Client: The target is a bacterial protein of the glyoxalase/bleomycin resistance protein/dioxygenase superfamily, and the site is a stretch of strands with their adjoining loops.

The target sequence is: MQAHLRIARPVSDLSRVESMYCAALSLIVLAKFQDHQGFDGLMLGRSGMDYHFEFTQCREHPVAPTPTREDLLVFYAPDRVEWQSTCDRLAESGFVCVASLNPYWDVSGKTFEDHDGYRIVLQNSAWPS

The starting minibinder, 68 residues long, is: RTLAEIGVAYSRDQQELMREAEFLGFSESEILGERIARVAFRPEDGGKPFKMEMFIPVDVLEAWNARQ

Backbone model:
């Protein structure tokens, strides 16, 4: 299957994820919506990429984010300079660098956790490697 | 002022949507090095309107137009 990926996540603070994810991953805002059947939303991405984020808050029934430490988004960045620059932006935008629960991810990469507990792994390798 | 007033055209479905959209202005994208058109409109879902804003790079608008 060839498909575009939407990463849909409930968040505690829409403006905070906007600033953090745009700065860290070089994304732009694609859309915002207010009160779509009780949800406020924010879409982040770039034209031509095979993925984008949709972050939401439900007005009446807020959904608490409950990711496990093994719920990961893994990005493969084989170029060392770009990998390091992205790691720096992740830390500077408010992600916390953490030891991965599965130590496999620490061999050639770093794991970053946002304020809601969502984790990004940035691997300094190609896929497949 | 509408997107049609700034001389941008789209596919038929996008043109219908954009005719109803209110143009809010441009912003500069440091990542893209170009202007982004910000538009607002009120789509409906199950007959209930909601507020939506789209942020469309000028290059993307021009590419949509060229595919007509």
């Amino acid at each position: 299957m060839q498909a575009h990926l939407r990463i849909a996540r409930p968040v505690s603070d829409l403006s905070r994820v906007e600033s953090m994810y745009c700065a860290a991953l070089s994304l732009i805002v694609l859309a915002k919506f207010q009160d779509h059947q009780g949800f406020d939303g924010l879409m982040l991405g770039r034209s031509g990429m095979d993925y984008h984020f949709e972050f939401t808050q439900c007005r009446e029934h807020p959904v608490a984010p409950t990711p496990t430490r093994e719920d990961l988004l893994v990005f493969y960045a084989p170029d060392r300079v770009e990998w390091q620059s992205t790691c720096d932006r992740l830390a500077e935008s408010g992600f916390v660098c953490v030891a991965s629960l599965n130590p496999y991810w620490d061999v050639s990469g770093k794991t970053f956790e946002d304020h809601d507990g969502y984790r990004i792994v940035l691997q300094n390798s190609a896929w497949p490697s | 002022r509408t997107l049609a007033e700034i001389g941008v055209a789209y596919s038929r479905d996008q043109q219908e949507l954009m005719r109803e959209a209110e143009f809010l202005g441009f912003s500069e994208s440091e990542i893209l090095g170009e202007r982004i058109a910000r538009v607002a409109f009120r789509p409906e879902d199950g007959g209930k309107p909601f507020k939506m804003e789209m942020f469309i790079p000028v290059d993307v608008l021009e590419a949509w137009n060229a595919r007509q």

How do they fit together?

Consultant: All the complexes here are computed models, and the binding outcomes are predictions drawn from them, not measurements. The binder's third strand pairs with the target, its K51, E53 and F55 making backbone hydrogen bonds to target Q34, K32 and L30, respectively. At one end, binder F50 rests against target F33 and H36, while binder D45 hydrogen-bonds to H36 and Q37. At the other, binder I31 meets target S26, and binder L32 meets I28 and R46. This is our template until a better design replaces it.

Client: The first design is F55W. Binder F55 lies against target V29, L30 and K32. What does a larger ring do?

Consultant: It is predicted to bind worse, so F55 stays. The model cannot place this variant reliably. Tryptophan may be too bulky to sit there while the backbones remain paired.

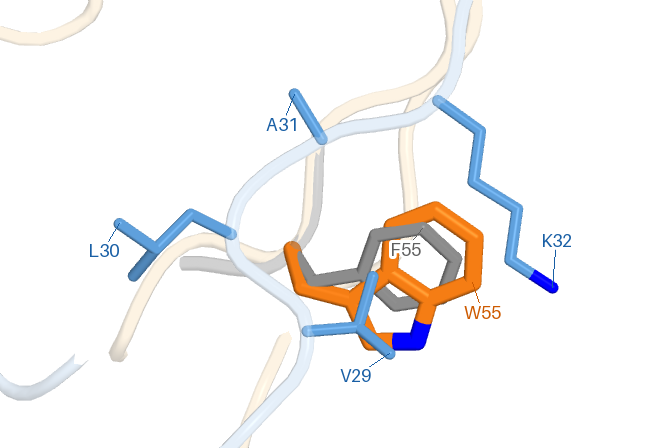
F55W is shown near target V29, L30, A31 and K32, with the old side chain gray, the new one orange and target residues blue. Each close-up shows one of several predicted models, with close polar atoms joined by dashes; the description keeps to bonds found in a majority of the models.

Client: What about E44V with M54Y? Binder E44, in a loop, has no lasting target contact, and M54, on the third strand, grazes target L30 and A31.

Consultant: The pair is predicted to be neutral and is not kept. Y54 settles against target A31, while V44 stays clear of the target. The fuller contact brings no evident gain in this combination.

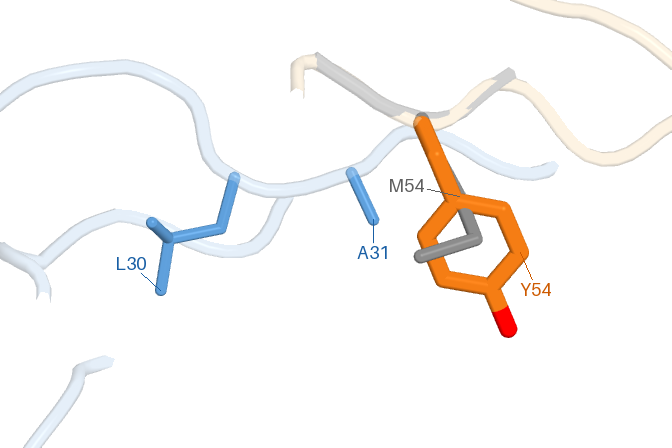
M54Y is shown beside target L30 and A31.

Client: Suppose M54Y comes with P43A instead, replacing a binder loop proline that has no regular contact with the target?

Consultant: That is also predicted to be neutral, leaving the template unchanged. Y54 again meets target A31, and A43 finds no steady partner. The binder shifts on the target, perhaps because losing proline loosens the loop.

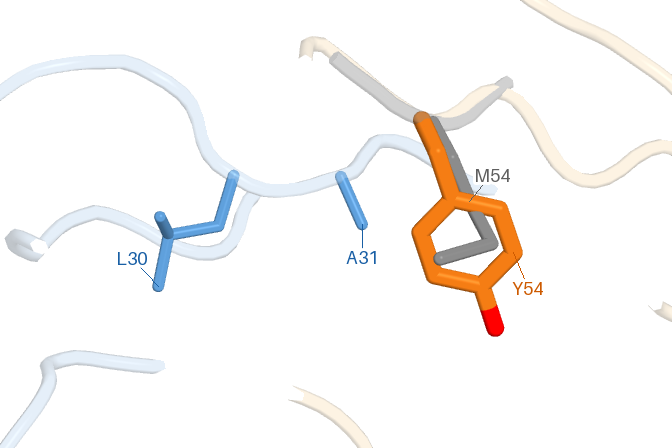
M54Y is drawn with target L30 and A31.

Client: Another design combines I31V and V60T. Binder I31, on the first strand, touches target S26, and V60, in the second helix, brushes target S47.

Consultant: Predicted binding is about the same, and neither substitution is retained. V31 still reaches S26, while T60 makes no persistent contact. The shorter branched side chain seems sufficient at position 31.

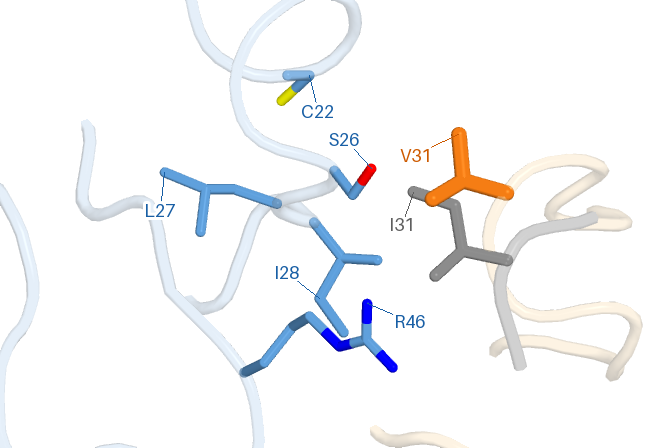
I31V is shown near target S26, L27, I28 and R46.

Client: How about R1M with V60E? Binder R1 has no steady partner on the target, and V60 has only that light touch on S47.

Consultant: This design is predicted to bind better and becomes the template. M1 lies against target H4, and E60 hydrogen-bonds to target S47. Glutamate offers the reach and the acceptor atoms that valine lacks, and methionine can lie along a histidine ring. Either could explain the gain, since they change together.

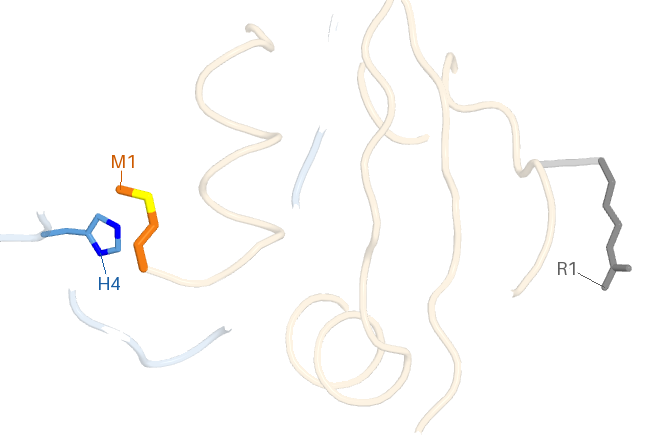
R1M is shown beside target H4, with the old binder superimposed on the new pose.

Client: And E53Q? Binder E53 pairs with target K32 through the backbone.

Consultant: It is predicted to be strongly deleterious, so E53 remains. No dependable pose emerges. Glutamine has the same backbone and a similar size, which suggests that the negative charge matters, possibly by attracting K32. A salt bridge is not established, though.

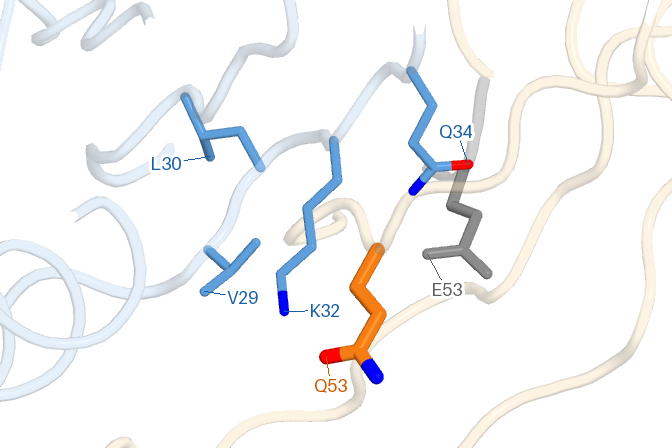
E53Q is overlaid on the earlier pose near target V29, L30, K32 and Q34.

Client: What happens with I6V and F50Y together? Binder I6, in the first helix, skims target L30 and M43, while loop residue F50 sits against target F33 and H36.

Consultant: The design is predicted to bind far worse and is set aside. Its placement is uncertain. Shortening the helix side chain or adding a hydroxyl to the ring could be responsible, and this pair cannot separate them.

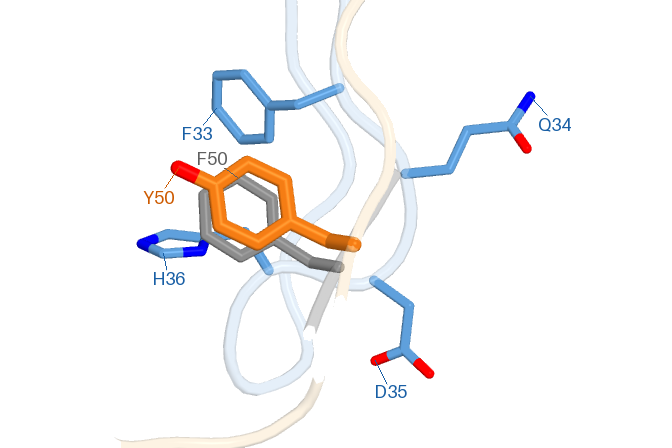
F50Y is shown with target F33, Q34, D35 and H36.

Client: What does M54Y do alone in this template, where the methionine only grazes target L30 and A31?

Consultant: It is predicted to be neutral, so M54 stays. Both Y54 and its binder neighbor F55 now lean on target A31, but the added contact apparently contributes little here.

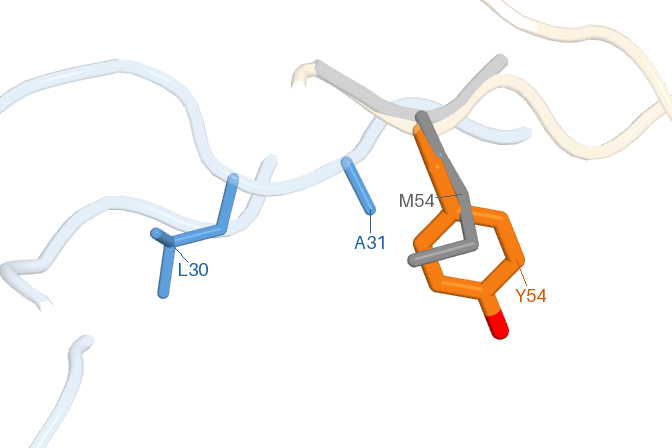
M54Y appears next to target L30 and A31.

Client: And I31V alone? In the current template, binder I31 touches target S26 and I28.

Consultant: The prediction is again neutral, and the template keeps isoleucine. V31 preserves those contacts and also meets target R46. This edge of the site seems to accept either branched side chain.

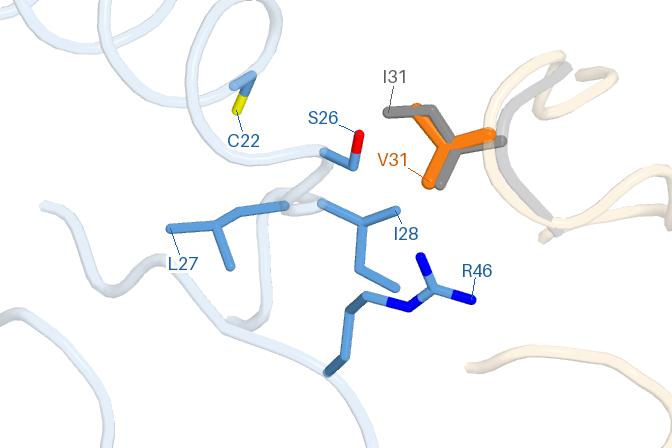
I31V is drawn among target S26, L27, I28 and R46.

Client: F50L puts an aliphatic side chain where the binder's ring meets target F33 and H36. How does it fare?

Consultant: It is predicted to bind much worse and is dropped. The model finds no convincing arrangement. Leucine is hydrophobic but lacks a flat face, which may be what those target rings require.

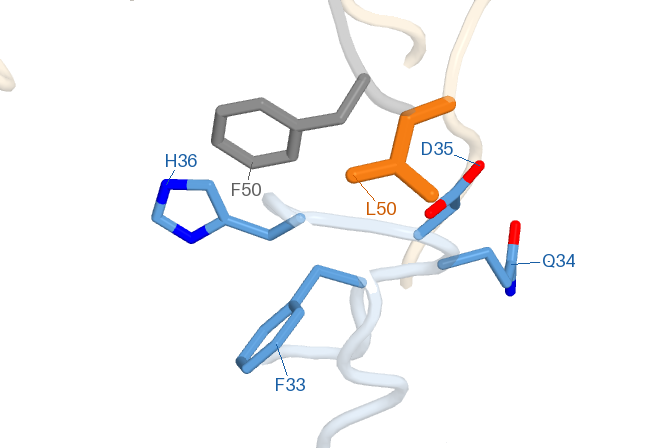
F50L is overlaid on the earlier pose beside target F33 through H36.

Client: What about F50K, with lysine replacing the ring against target F33 and H36?

Consultant: That substitution is predicted to be highly deleterious, and F50 stays. There is no trustworthy pose to inspect, but lysine would remove the aromatic contact and bring a charge into a spot that is probably partly buried.

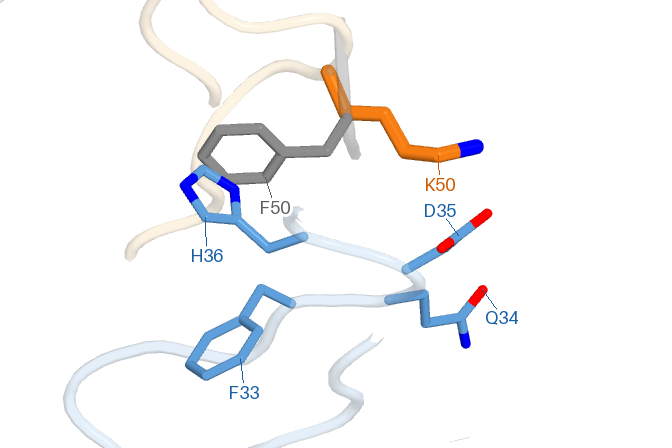
F50K is shown near target F33 through H36.

Client: Then F50Y by itself, adding a hydroxyl to the ring that touches target F33 and H36?

Consultant: It too is predicted to bind far worse and is not kept. The binder has no reliable placement, so F50Y can cause a large loss without I6V. Aromatic character alone seems insufficient, and the hydroxyl may crowd its neighbors or be buried without a partner.

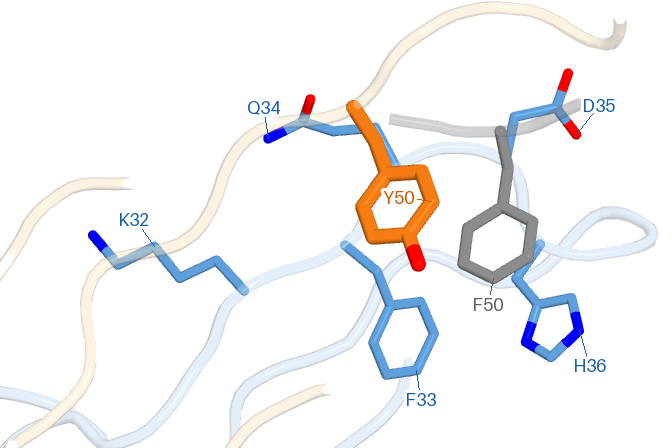
F50Y is superimposed on the earlier pose near target K32 through H36.

Client: Y10Q changes the binder's first helix, where Y10 rests against target H36 and M43. What follows?

Consultant: The effect is predicted to be strongly deleterious, so Y10 is retained. The modeled complex is too uncertain to give new contacts. Glutamine is polar and flexible, and probably cannot replace the broad surface that tyrosine offers to histidine and methionine.

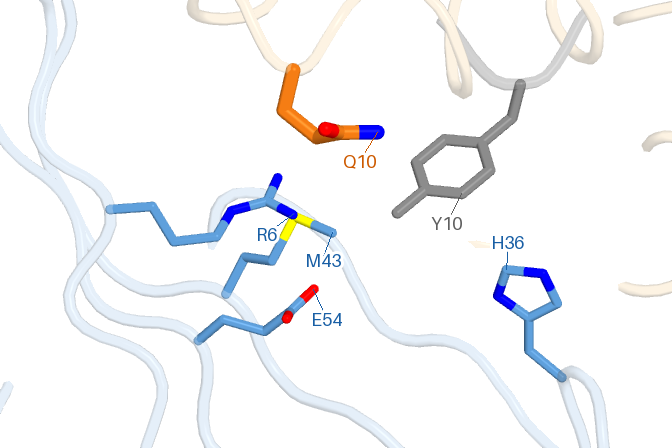
Y10Q is overlaid on the earlier pose with target R6, H36, M43 and E54.

Client: What of E28V? Binder E28 is on the first strand and makes no lasting contact with the target.

Consultant: It is predicted to be beneficial and joins R1M and V60E in the template. V28 makes no steady contact either. Elsewhere, binder L32 takes over from I31 in touching target S26, and binder K51 gains contact with target Q34. Valine favors strand conformations and may steady the binder's sheet, but the contacts alone do not explain the gain.

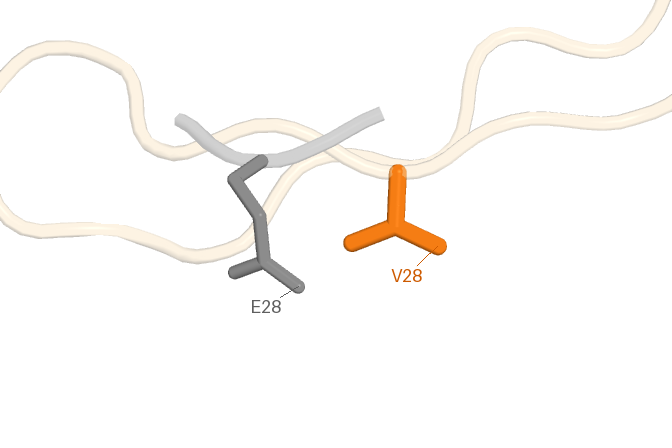
E28V is shown with the old binder superimposed on the new pose and no target residue near enough to draw.

Client: On this template, how does F50I do? Binder F50 still lies against target F33 and H36.

Consultant: It is predicted to bind far worse, leaving the template as it is. No credible pose results. As with leucine, a branched hydrocarbon seems a poor match for the space the flat ring fills.

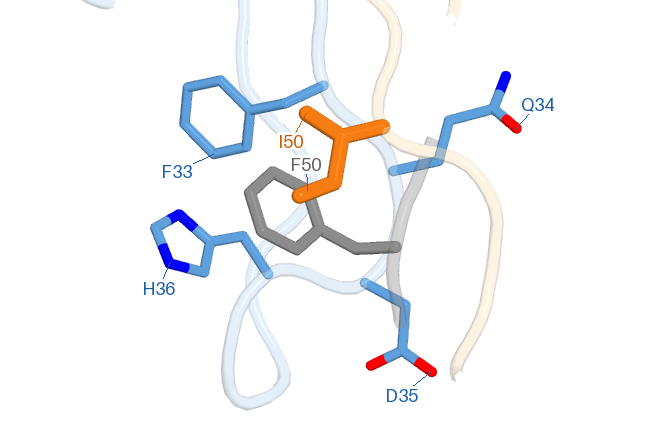
F50I is overlaid on the earlier pose beside target F33 through H36.

Client: Consider L32E with F50Q. Binder loop residue L32 now touches target S26 and I28, and F50 has its usual partners, F33 and H36.

Consultant: Together they are predicted to be highly deleterious, and neither is carried forward. The binder's position is unresolved. Both exchange a hydrophobic side chain for a polar one, which could weaken both ends of the interface, but their shares are unknown.

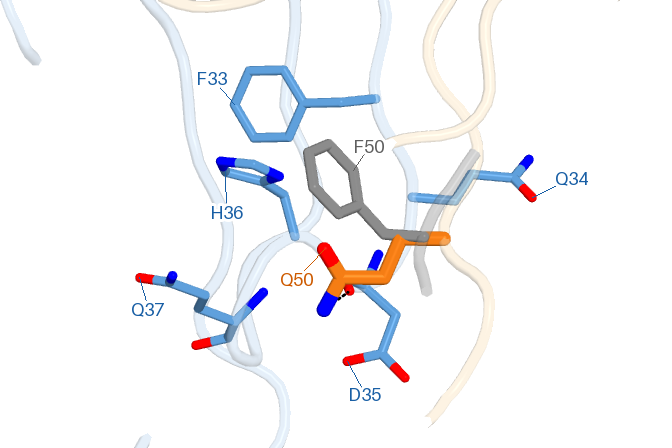
F50Q is shown with target F33 through Q37.

Client: And L32Y with F50L, changing those same contacts to target S26 and I28, and to F33 and H36?

Consultant: This design is predicted to bind much worse and is also dropped. It cannot be placed with confidence. F50L alone produces a large loss on the previous template, so the result says little about tyrosine at position 32.

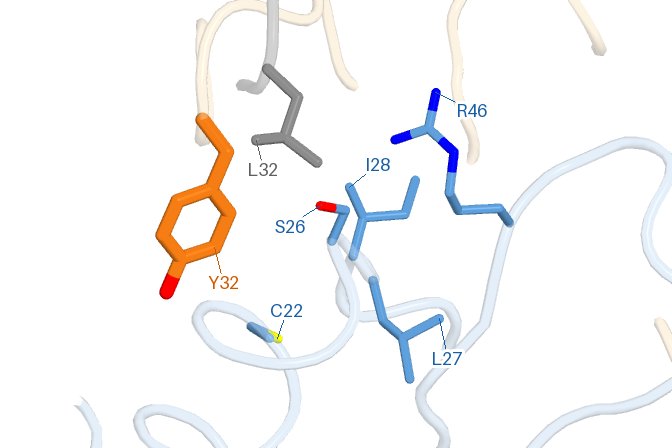
L32Y is shown near target S26, L27, I28 and R46.

Client: What if F50Q comes alone, replacing the ring at target F33 and H36 while binder L32 stays?

Consultant: It is predicted to be strongly deleterious, and phenylalanine remains. Again there is no reliable pose, presumably because an amide cannot reproduce the ring's nonpolar face. F50Q could therefore account for the loss in its pairing with L32E, leaving that substitution's own effect open.

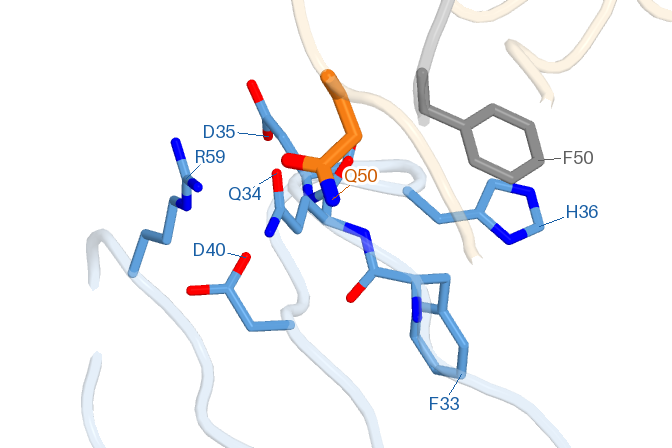
F50Q is superimposed on the earlier pose near target F33 through H36, D40 and R59.

Client: How does M54Y fare on the template carrying E28V? Binder M54 still only brushes target L30 and A31.

Consultant: Here it is predicted to bind far better, and the design becomes the template. Binder Y54 and F55 both come to rest on target A31, whose small side chain may leave room for rings to approach. Yet the same contacts appear when M54Y alone is neutral, so they do not explain the difference. The two backgrounds differ only by E28V, suggesting that the benefit depends on that valine, perhaps through how the binder's sheet sits.

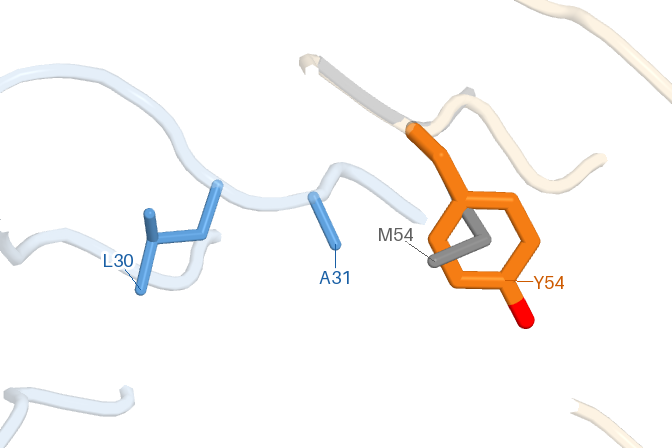
M54Y is shown alongside target L30 and A31.

Client: Which design is best overall?

Consultant: The one carrying R1M, E28V, M54Y and V60E. It is predicted to bind far better than the start, and its interface is modeled with confidence.

Its sequence is: MTLAEIGVAYSRDQQELMREAEFLGFSVSEILGERIARVAFRPEDGGKPFKMEYFIPVDELEAWNARQ

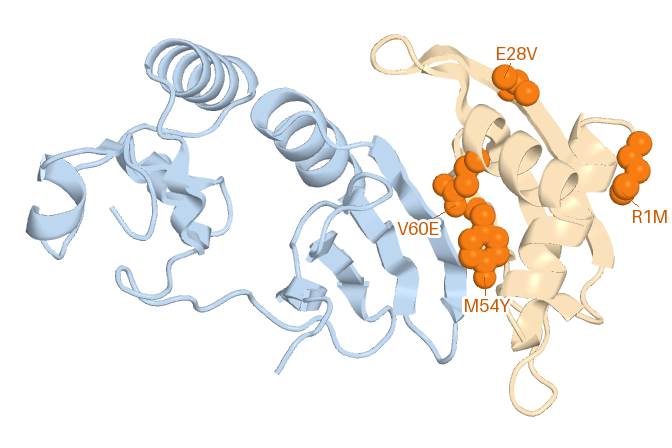
The whole final complex is shown with the target pale blue, the binder pale orange and the side chains that differ from the start as orange spheres.

Client: So what does this target want from a binder?

Consultant: The predictions favor a strand that pairs through binder positions 51, 53 and 55 with the backbone of target Q34, K32 and L30. Along it, they prefer glutamate to glutamine at 53, and phenylalanine to the bulkier tryptophan at 55. In the best design, binder M52 covers target F33, and F50 lies against H36.

Around target H36, they favor phenylalanine at binder position 50 and tyrosine at 10, with D45 supplying hydrogen bonds. Leucine, isoleucine, lysine, glutamine and even tyrosine at 50 are choices to avoid, as is glutamine at 10. At the other end, hydrophobic binder residues I31, L32 and I36 gather around target I28, and valine is tolerated at 31 in the earlier templates.

Beyond that core, the predictions favor methionine at binder position 1 together with a glutamate at 60 that reaches target S47. They also favor valine at 28, away from the interface, and, with that valine present, tyrosine at 54 against target A31.